# Reading an antibody interface on an MmpS family protein

A leucine on one strand of the target sits against the starting antibody's third heavy-chain loop, with a light-chain tyrosine alongside. The target is an MmpS family transport accessory protein from Mycolicibacterium goodii, and the binder is an antibody Fv.

Target: MVAYKLYANRDWTVTFEVTGTGTSATIRYWAAEDGGNIFRDDSAALPWAREITLSGSQNAFVLDAFPATEDDTVTCSATVNGQVIVTKTASPGKQVVCLGVNPDARK

Starting design: VH: QVQLQQPGAEVVKPGASVRLSCKASGYTFTDYDINWVKQRPGQGLEWIGNIYPGSGDTNHNEKFKSKATLTADTSSSTAYMQLSSLTSDDSAVYYCARDLSGTRFLAYWGQGTTLTVSS VL: DVQMTQSPASLSVSVGETVTITCRASENLGIFLAWYQQKQGKSPQLLVYAVLLLVAGVPSRFSGSGSGTQYSLKINSLQSEDFGSYYCQHWNRTSITFGSGTKLEIK

Folding the sequences together gives this model.
Amino acid sequence: MVAYKLYANRDWTVTFEVTGTGTSATIRYWAAEDGGNIFRDDSAALPWAREITLSGSQNAFVLDAFPATEDDTVTCSATVNGQVIVTKTASPGKQVVCLGVNPDARK
Amino acid sequence: QVQLQQPGAEVVKPGASVRLSCKASGYTFTDYDINWVKQRPGQGLEWIGNIYPGSGDTNHNEKFKSKATLTADTSSSTAYMQLSSLTSDDSAVYYCARDLSGTRFLAYWGQGTTLTVSS
Amino acid sequence: DVQMTQSPASLSVSVGETVTITCRASENLGIFLAWYQQKQGKSPQLLVYAVLLLVAGVPSRFSGSGSGTQYSLKINSLQSEDFGSYYCQHWNRTSITFGSGTKLEIK
Repeated sequence: MVAYKLYANRDWTVTFEVTGTGTSATIRYWAAEDGGNIFRDDSAALPWAREITLSGSQNAFVLDAFPATEDDTVTCSATVNGQVIVTKTASPGKQVVCLGVNPDARK
Repeated sequence: QVQLQQPGAEVVKPGASVRLSCKASGYTFTDYDINWVKQRPGQGLEWIGNIYPGSGDTNHNEKFKSKATLTADTSSSTAYMQLSSLTSDDSAVYYCARDLSGTRFLAYWGQGTTLTVSS
Repeated sequence: DVQMTQSPASLSVSVGETVTITCRASENLGIFLAWYQQKQGKSPQLLVYAVLLLVAGVPSRFSGSGSGTQYSLKINSLQSEDFGSYYCQHWNRTSITFGSGTKLEIK
């Protein structure tokens, strides 16, 4: 039982990616790695990628992106343990949101 | 189109038990939690608990641990909540709701079942 | 257990006014905070999740904000369809807690 509980509550990683038709985007994500605060970069260069370590107590991830211009599109994706959890592309000029949970937390 | 179907009303006597149902459609039933929420007339929302039909795992609001039993039938895509030892305090609308993307933000709601506990 | 108190408990306003509803928590909620709208005789509907993200189709006159122990829902230029009750909600790995509620009535 102890080993099972430690296994289920382990820190975990998610790989975030943002791509798009423009050269930059506003990118935000929420992770305990940054002290539990929102990460924000208003001029993140595209393509953008980051591997984030999340606490076992934080079973969810949220990533969003805004294109720099109303004509540009952005695509976000999130991968956990080699498994793509979500990939989304927004309409031109619109925000994209990638939301999900650690798939291993349900095992 | 995610849908959660609940019977509109149930009338039961004090001391009895009742089993409320929530039939899911439009998604893979075993992949998402079903949550149950109580609302007494003119009152706010109270979370009762949830079930993950893929494993049968449950969580309960401590207040409802002995009152509510949560189950799921994967063959019929139906979640159930049994309420025991009914009193007038159990008269309420009971909603089932499904999560958003595995989180506990409740994106999809049934229409609710109005339970009346009456002598 | 997290305690959540909303203010005001009720409010009478006219169409076109701006409304702010506040949710105060007994502990830091991080991003695990949502807002729901419930119209008379209807089921609740998710409006805002992760503090500030609007559900698809929700009008931009709605906005969420906050951090730590205090969060707000703002409705600019109120419309007749916006009257009803509003609830904040917090969640963690094992539980969900709803706020006390705010009833928004036409003046």

That leucine is L99. Binder residues are marked heavy or light, and unmarked residues belong to the target. Numbering runs sequentially along each chain, without an antibody scheme. All structures and mutation effects here are computed predictions, not measurements. Each mutant is built on and compared with the working design, meaning the best so far.

## Mutant 1

Light Y49, a framework residue, rests against L99. If we introduce light Y49->L, does predicted binding go down?

Result: Yes, it drops sharply, and no reliable pose emerges. Leucine is hydrophobic too, so the tyrosine's broad ring or its hydroxyl probably matters.

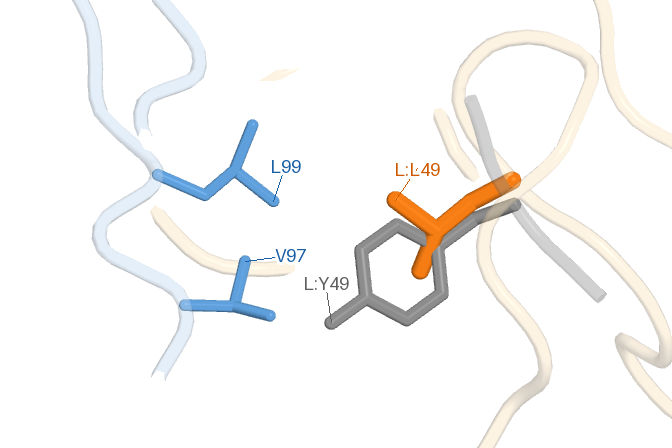
Light Y49->L near V97 and L99, with the old side chain gray, the new one orange and target residues blue. In every panel, a dashed line is a polar contact in that particular model; the description keeps to bonds found in a majority of the models.

## Mutant 2

Heavy D33 forms a salt bridge with R106, heavy L100 and T103 touch L99, and light R93 meets N59. Say we engineer heavy D33->N, L100->Y and T103->Y with light R93->Y. Gain, loss or no real change?

Result: A large predicted loss, with no dependable placement. Removing a charge pair and crowding L99 with rings are both plausible causes.

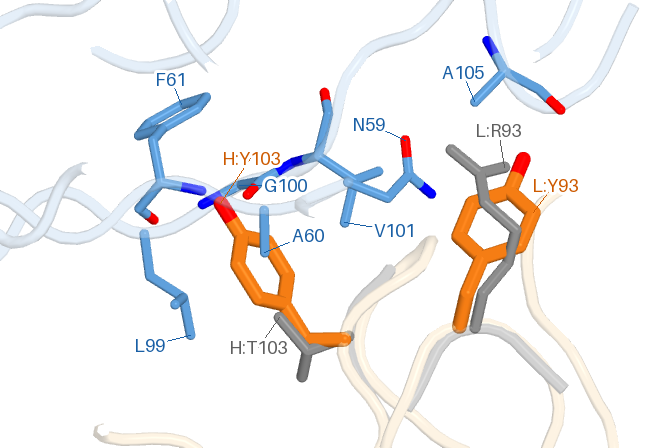
Heavy T103->Y and light R93->Y, overlaid on the earlier pose near N59, L99 and A105.

## Mutant 3

Heavy L100, S101 and T103 join light Y49 around L99. Do heavy L100->Y, S101->K and T103->G with light Y49->F improve recognition?

Result: No, predicted recognition is far worse, and the pose is uncertain. Adding bulk in some places and removing it in another may spoil the fit around L99.

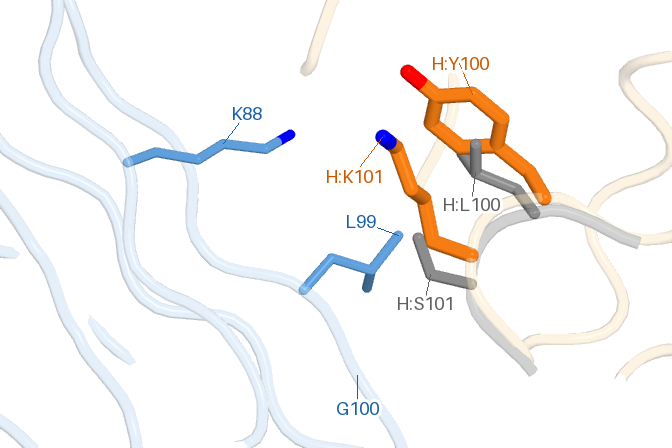
Heavy S101->K and L100->Y, overlaid on the earlier pose near K88, L99 and G100.

## Mutant 4

Heavy Y52 lies against R106, light I31 against W30, and heavy S101 and light Y49 against L99. Do heavy Y52->L and S101->T with light I31->K and Y49->G strengthen the hold?

Result: No, modelled binding is much weaker, with no convincing pose. Glycine removes the ring beside L99 and lysine puts charge into a nonpolar contact; either could hurt.

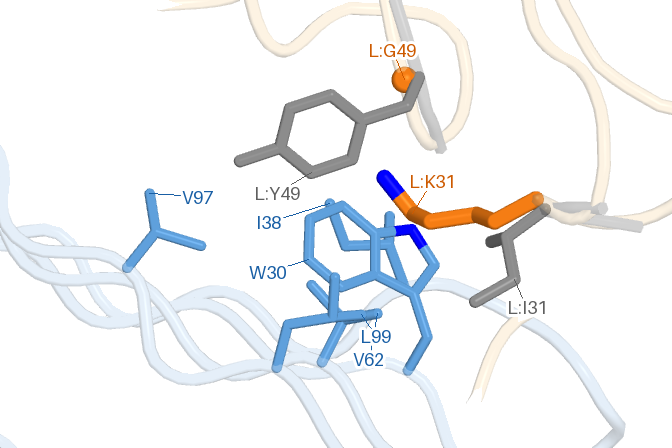
Light I31->K and Y49->G, overlaid on the earlier pose near W30, V62 and L99.

## Mutant 5

We are still on the starting design, where light L52 touches W30. If we introduce light L52->Y, does predicted binding go down?

Result: No, it rises greatly, and this becomes the working design. The tyrosine lies against R28 and I38, while neighbouring light L53 gains contact with D64. A flat ring suits both arginine's planar end and isoleucine's hydrocarbon, which likely explains the gain.

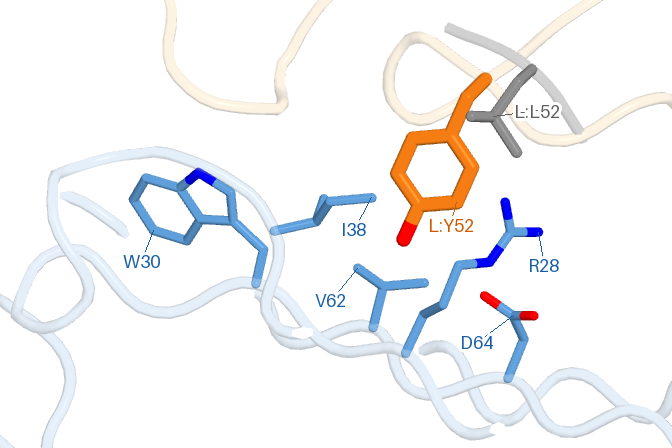
Light L52->Y among R28, W30, I38, V62 and D64.

## Mutant 6

Light Y49 touches L99, light Y52 meets R28 and I38, and light L53 meets D64 and V97. Light R93, against N59, now hydrogen bonds to N9 and the A8 backbone. Say we make light Y49->L, Y52->R, L53->F and R93->L. Gain, loss or no real change?

Result: A large predicted loss, leaving no trustworthy pose. Light Y49->L is already harmful alone, and an arginine facing R28 may add repulsion.

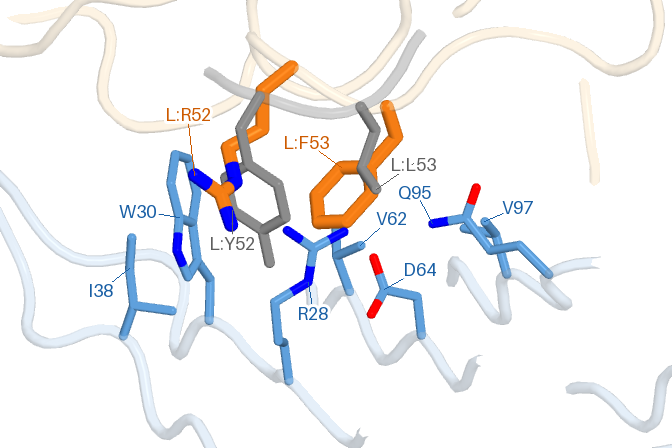
Light L53->F and Y52->R near R28, I38, D64 and V97.

## Mutant 7

Heavy S101 sits against L99. Does heavy S101->D improve recognition?

Result: No, predicted recognition worsens. The aspartate forms a salt bridge with K88, but heavy G102 loses its backbone hydrogen bond to R106 and heavy F105 leaves L99. In this setting, the new charge pair apparently fails to repay those losses.

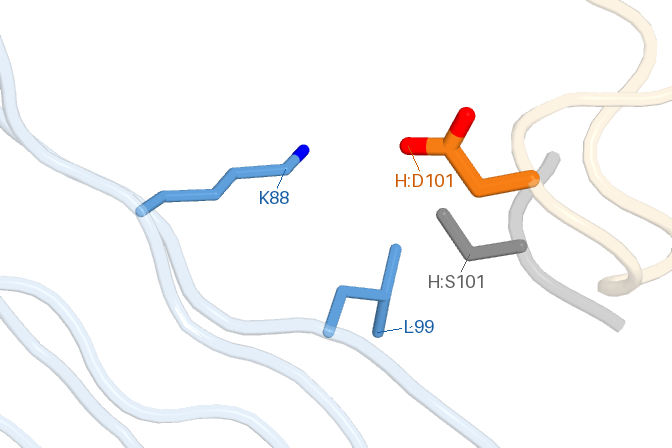
Heavy S101->D beside K88 and L99.

## Mutant 8

Heavy D33 and the heavy G102 backbone hold R106, heavy L100 touches L99, and light Y52 covers R28 and I38. Do heavy D33->F, L100->F and G102->R with light Y52->L strengthen the hold?

Result: No, computed binding is far weaker, and placement is unreliable. The mutant undoes the tyrosine gain, and trading nearby negative charge for positive probably disfavors R106.

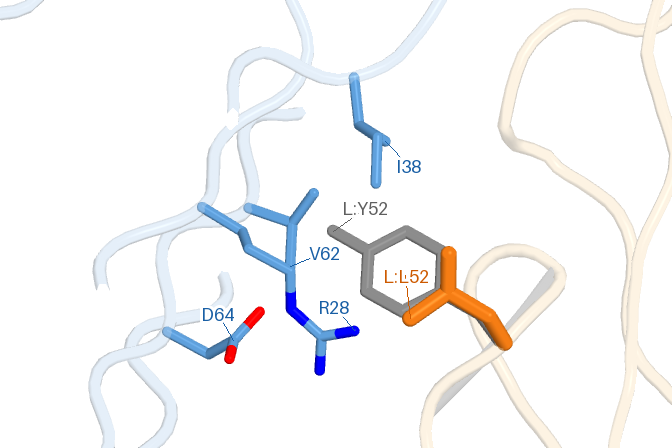
Light Y52->L, overlaid on the earlier pose near R28, I38 and D64.

## Mutant 9

Heavy Y52 touches R106, heavy S101 touches L99, light I31 meets W30 and V62, and light R93 engages A8, N9 and N59. If we introduce heavy Y52->I and S101->A with light I31->M and R93->Y, does predicted binding go down?

Result: No, it goes up, and all four mutations enter the working design. Light M31 spans W30, A60, F61 and V62, while light V51 and Y52 gain contact with W30. Heavy I52 meets K107, heavy A101 keeps L99, and light Y93 rests on A8 and N59. Broader nonpolar packing may outweigh the hydrogen bonds lost at light 93 and heavy G102, though no single mutation can be credited.

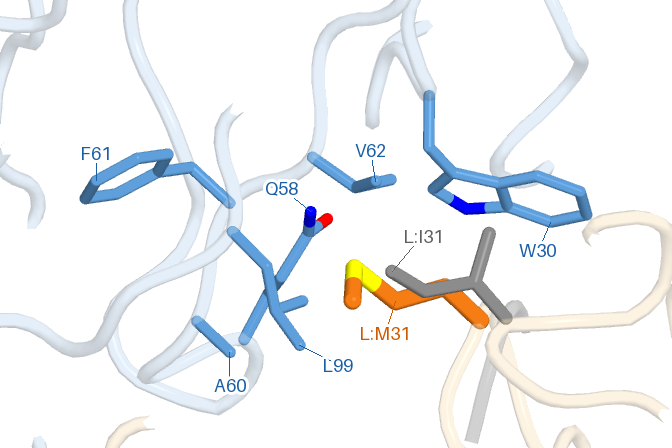
Light I31->M among W30, A60, F61 and V62.

## Mutant 10

Heavy A101 and light Y49 flank L99, light F32 touches Q58 and A60, and light Y52 meets R28, W30 and I38. Say we engineer heavy A101->V with light F32->W, Y49->R and Y52->F. Gain, loss or no real change?

Result: A large predicted loss. The binder shifts, bringing heavy V101 to G35 and light W32 to L99, while light R49 and F52 find no stable partner. Heavy L100 leaves L99, and light M31 leaves A60 and F61. The new contacts seem a poor substitute for the old packing.

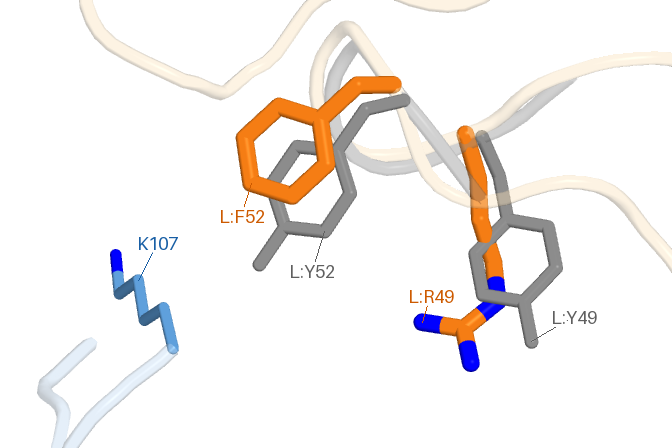
Light Y52->F and Y49->R with target K107, the old binder overlaid on the new pose.

## Mutant 11

Heavy L100 and T103 touch L99, light V51 touches W30, and light Y52 spans R28, W30 and I38. Do heavy L100->M and T103->V with light V51->F and Y52->M improve recognition?

Result: No, predicted recognition is much worse. In a shifted pose, both new heavy residues still reach L99, but light F51 moves to I38 and light M52 keeps only R28. Heavy A101 loses L99, and light L53 loses D64. Hydrophobic character seems insufficient without matching shape.

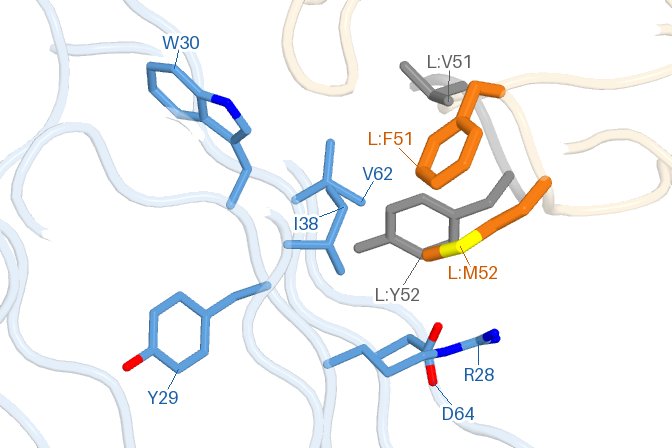
Light Y52->M and V51->F near R28, W30 and I38.

## Mutant 12

Heavy A101 contacts L99 and light A50 contacts V62, while light N28 grazes G35 and light G30 grazes W30. Do heavy A101->V and light N28->Q, G30->A and A50->D strengthen the hold?

Result: No, expected binding falls steeply, with no settled pose. Every replacement is larger, so crowding is possible, and aspartate is an unlikely partner for nonpolar V62.

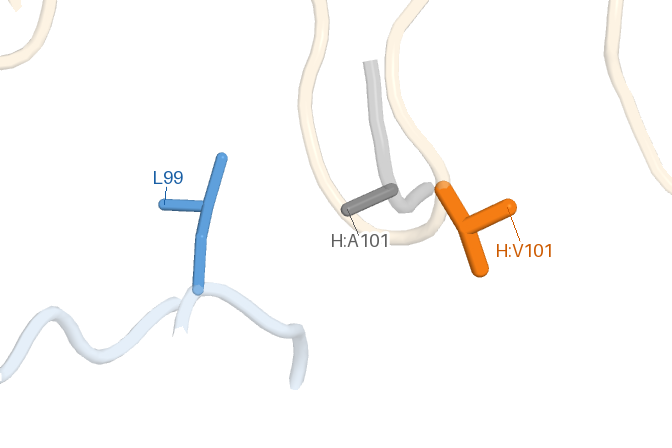
Heavy A101->V, overlaid on the earlier pose beside L99.

## Mutant 13

Heavy I52 leans on K107. If we introduce heavy I52->H, does predicted binding go down?

Result: No, it holds about steady, and the working design keeps isoleucine. The histidine only brushes R106, while light Y93 gains a hydrogen bond to the A105 backbone. These small changes may offset each other.

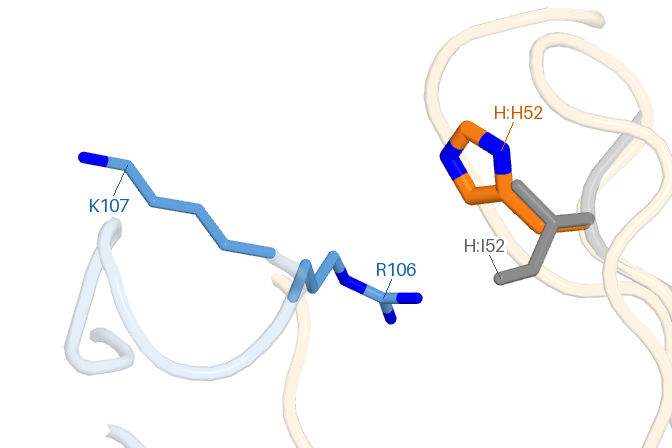
Heavy I52->H beside R106 and K107.

## Mutant 14

Heavy I52 touches K107, heavy A101 touches L99, and light Y52 covers R28, W30 and I38; heavy D57 has no consistent partner. Say we make heavy I52->H, D57->N and A101->D with light Y52->L. Gain, loss or no real change?

Result: A large predicted loss, in a different pose. Heavy H52 and N57 make no lasting contact, heavy D101 skims A90 and Q95 through V97, and light L52 keeps only W30. Given mutant 5, losing the tyrosine is a likely contributor.

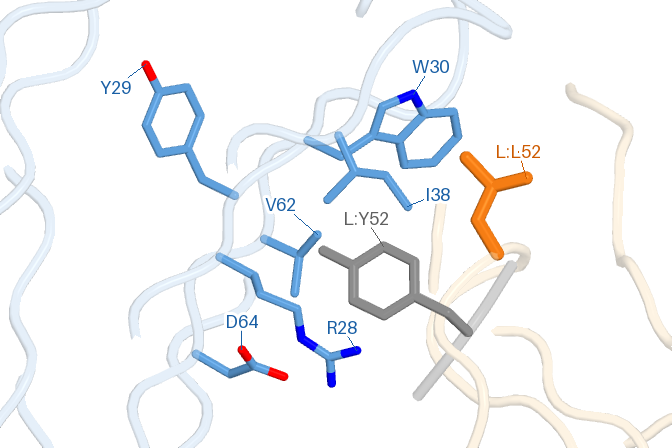
Light Y52->L near R28, W30 and I38.

## Mutant 15

Light M31 stretches across W30, A60, F61 and V62. Does light M31->L improve recognition?

Result: No, predicted recognition worsens. Leucine retains W30 and A60 but misses F61 and V62. Methionine's longer, unbranched side chain probably follows this strand surface better.

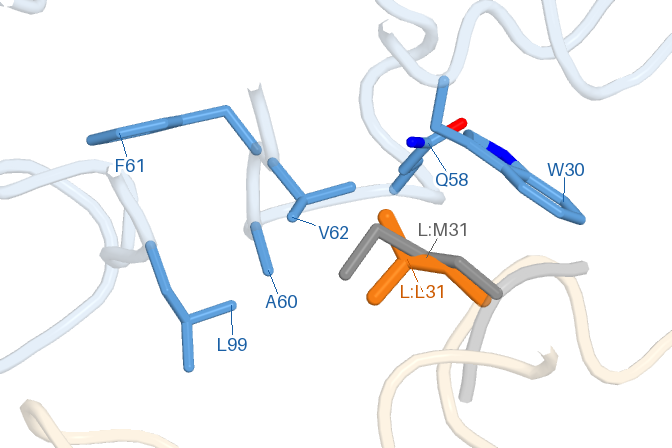
Light M31->L among W30, A60, F61 and V62.

## Mutant 16

Light N28 brushes G35, light F32 meets Q58 and A60, light Y49 touches L99, and light A50 touches V62. Do light N28->E, F32->W, Y49->E and A50->T strengthen the hold?

Result: No, modelled binding is far weaker, and no clear pose forms. Charge beside L99 is one suspect, although there are no reliable contacts to confirm it.

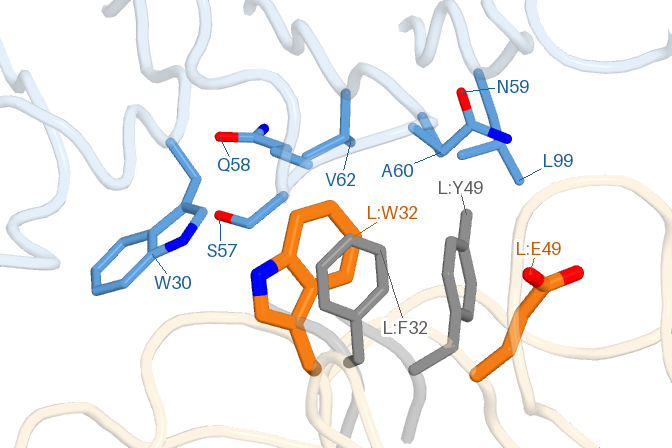
Light F32->W and Y49->E near Q58, A60 and L99.

## Mutant 17

Heavy I52 touches K107, heavy A101 touches L99, and light F32 meets Q58 and A60; heavy R104 has no regular target contact. If we introduce heavy I52->H, A101->D and R104->G with light F32->N, does predicted binding go down?

Result: No, it goes up, and the working design takes all four. Heavy D101 forms a salt bridge with K88 while staying against L99. Light N32 hydrogen bonds to N59, which light W91 now also touches. Heavy H52 grazes R106, and heavy G104 has no steady partner.

Aspartate at heavy 101 fares poorly in mutants 7 and 14, so its surroundings seem to matter. Glycine at heavy 104 may let the loop accommodate it, but no mutant tests that alone.

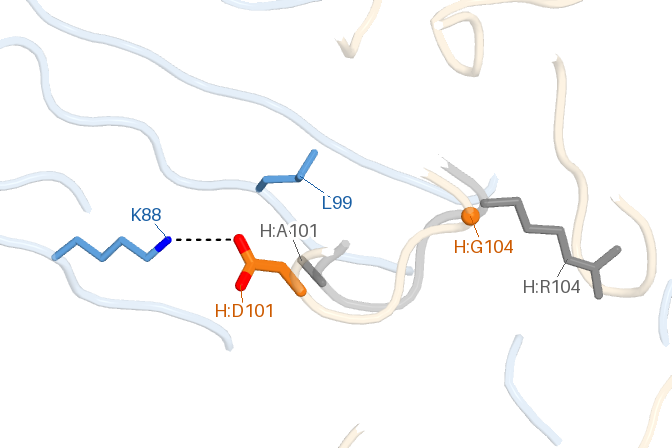
Heavy A101->D and R104->G with K88 and L99.

## What this target wants from a binder

Mutant 17 is the best design overall and is predicted to bind far better than the start. It accumulates heavy Y52->H, S101->D and R104->G with light I31->M, F32->N, L52->Y and R93->Y.

Final design: VH: QVQLQQPGAEVVKPGASVRLSCKASGYTFTDYDINWVKQRPGQGLEWIGNIHPGSGDTNHNEKFKSKATLTADTSSSTAYMQLSSLTSDDSAVYYCARDLDGTGFLAYWGQGTTLTVSS VL: DVQMTQSPASLSVSVGETVTITCRASENLGMNLAWYQQKQGKSPQLLVYAVYLLVAGVPSRFSGSGSGTQYSLKINSLQSEDFGSYYCQHWNYTSITFGSGTKLEIK

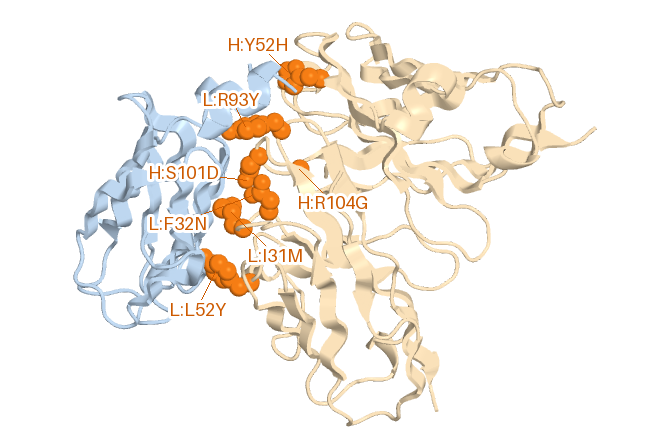
The final complex, with the target pale blue, the binder pale orange and side chains that differ from the start as orange spheres.

The predictions favor a close, largely nonpolar fit around L99, supplied by heavy L100, T103 and F105 with light Y49. Every mutant replacing that tyrosine fares far worse, although only leucine is tested alone.

Across the strands, they favor tyrosine at light 52, which lies on R28 and I38 and, in the final design, hydrogen bonds to D64. Flexible methionine at light 31 reaches W30 and A60 through V62, with small nonpolar light A50 and V51 against V62 and W30. Aromatic light W91 and Y93 cover the area around N59.

Polar partners complete the modelled interface: heavy D33 for R106, light N32 for N59 and, where packing on L99 survives, heavy D101 for K88. Heavy 52 is more tolerant, accepting isoleucine or histidine about equally.

The predictions disfavor leucine at light 31, 49 or 52, combinations that crowd L99 or put charge at light 49 or 50, and a salt bridge gained at the expense of neighbouring contacts.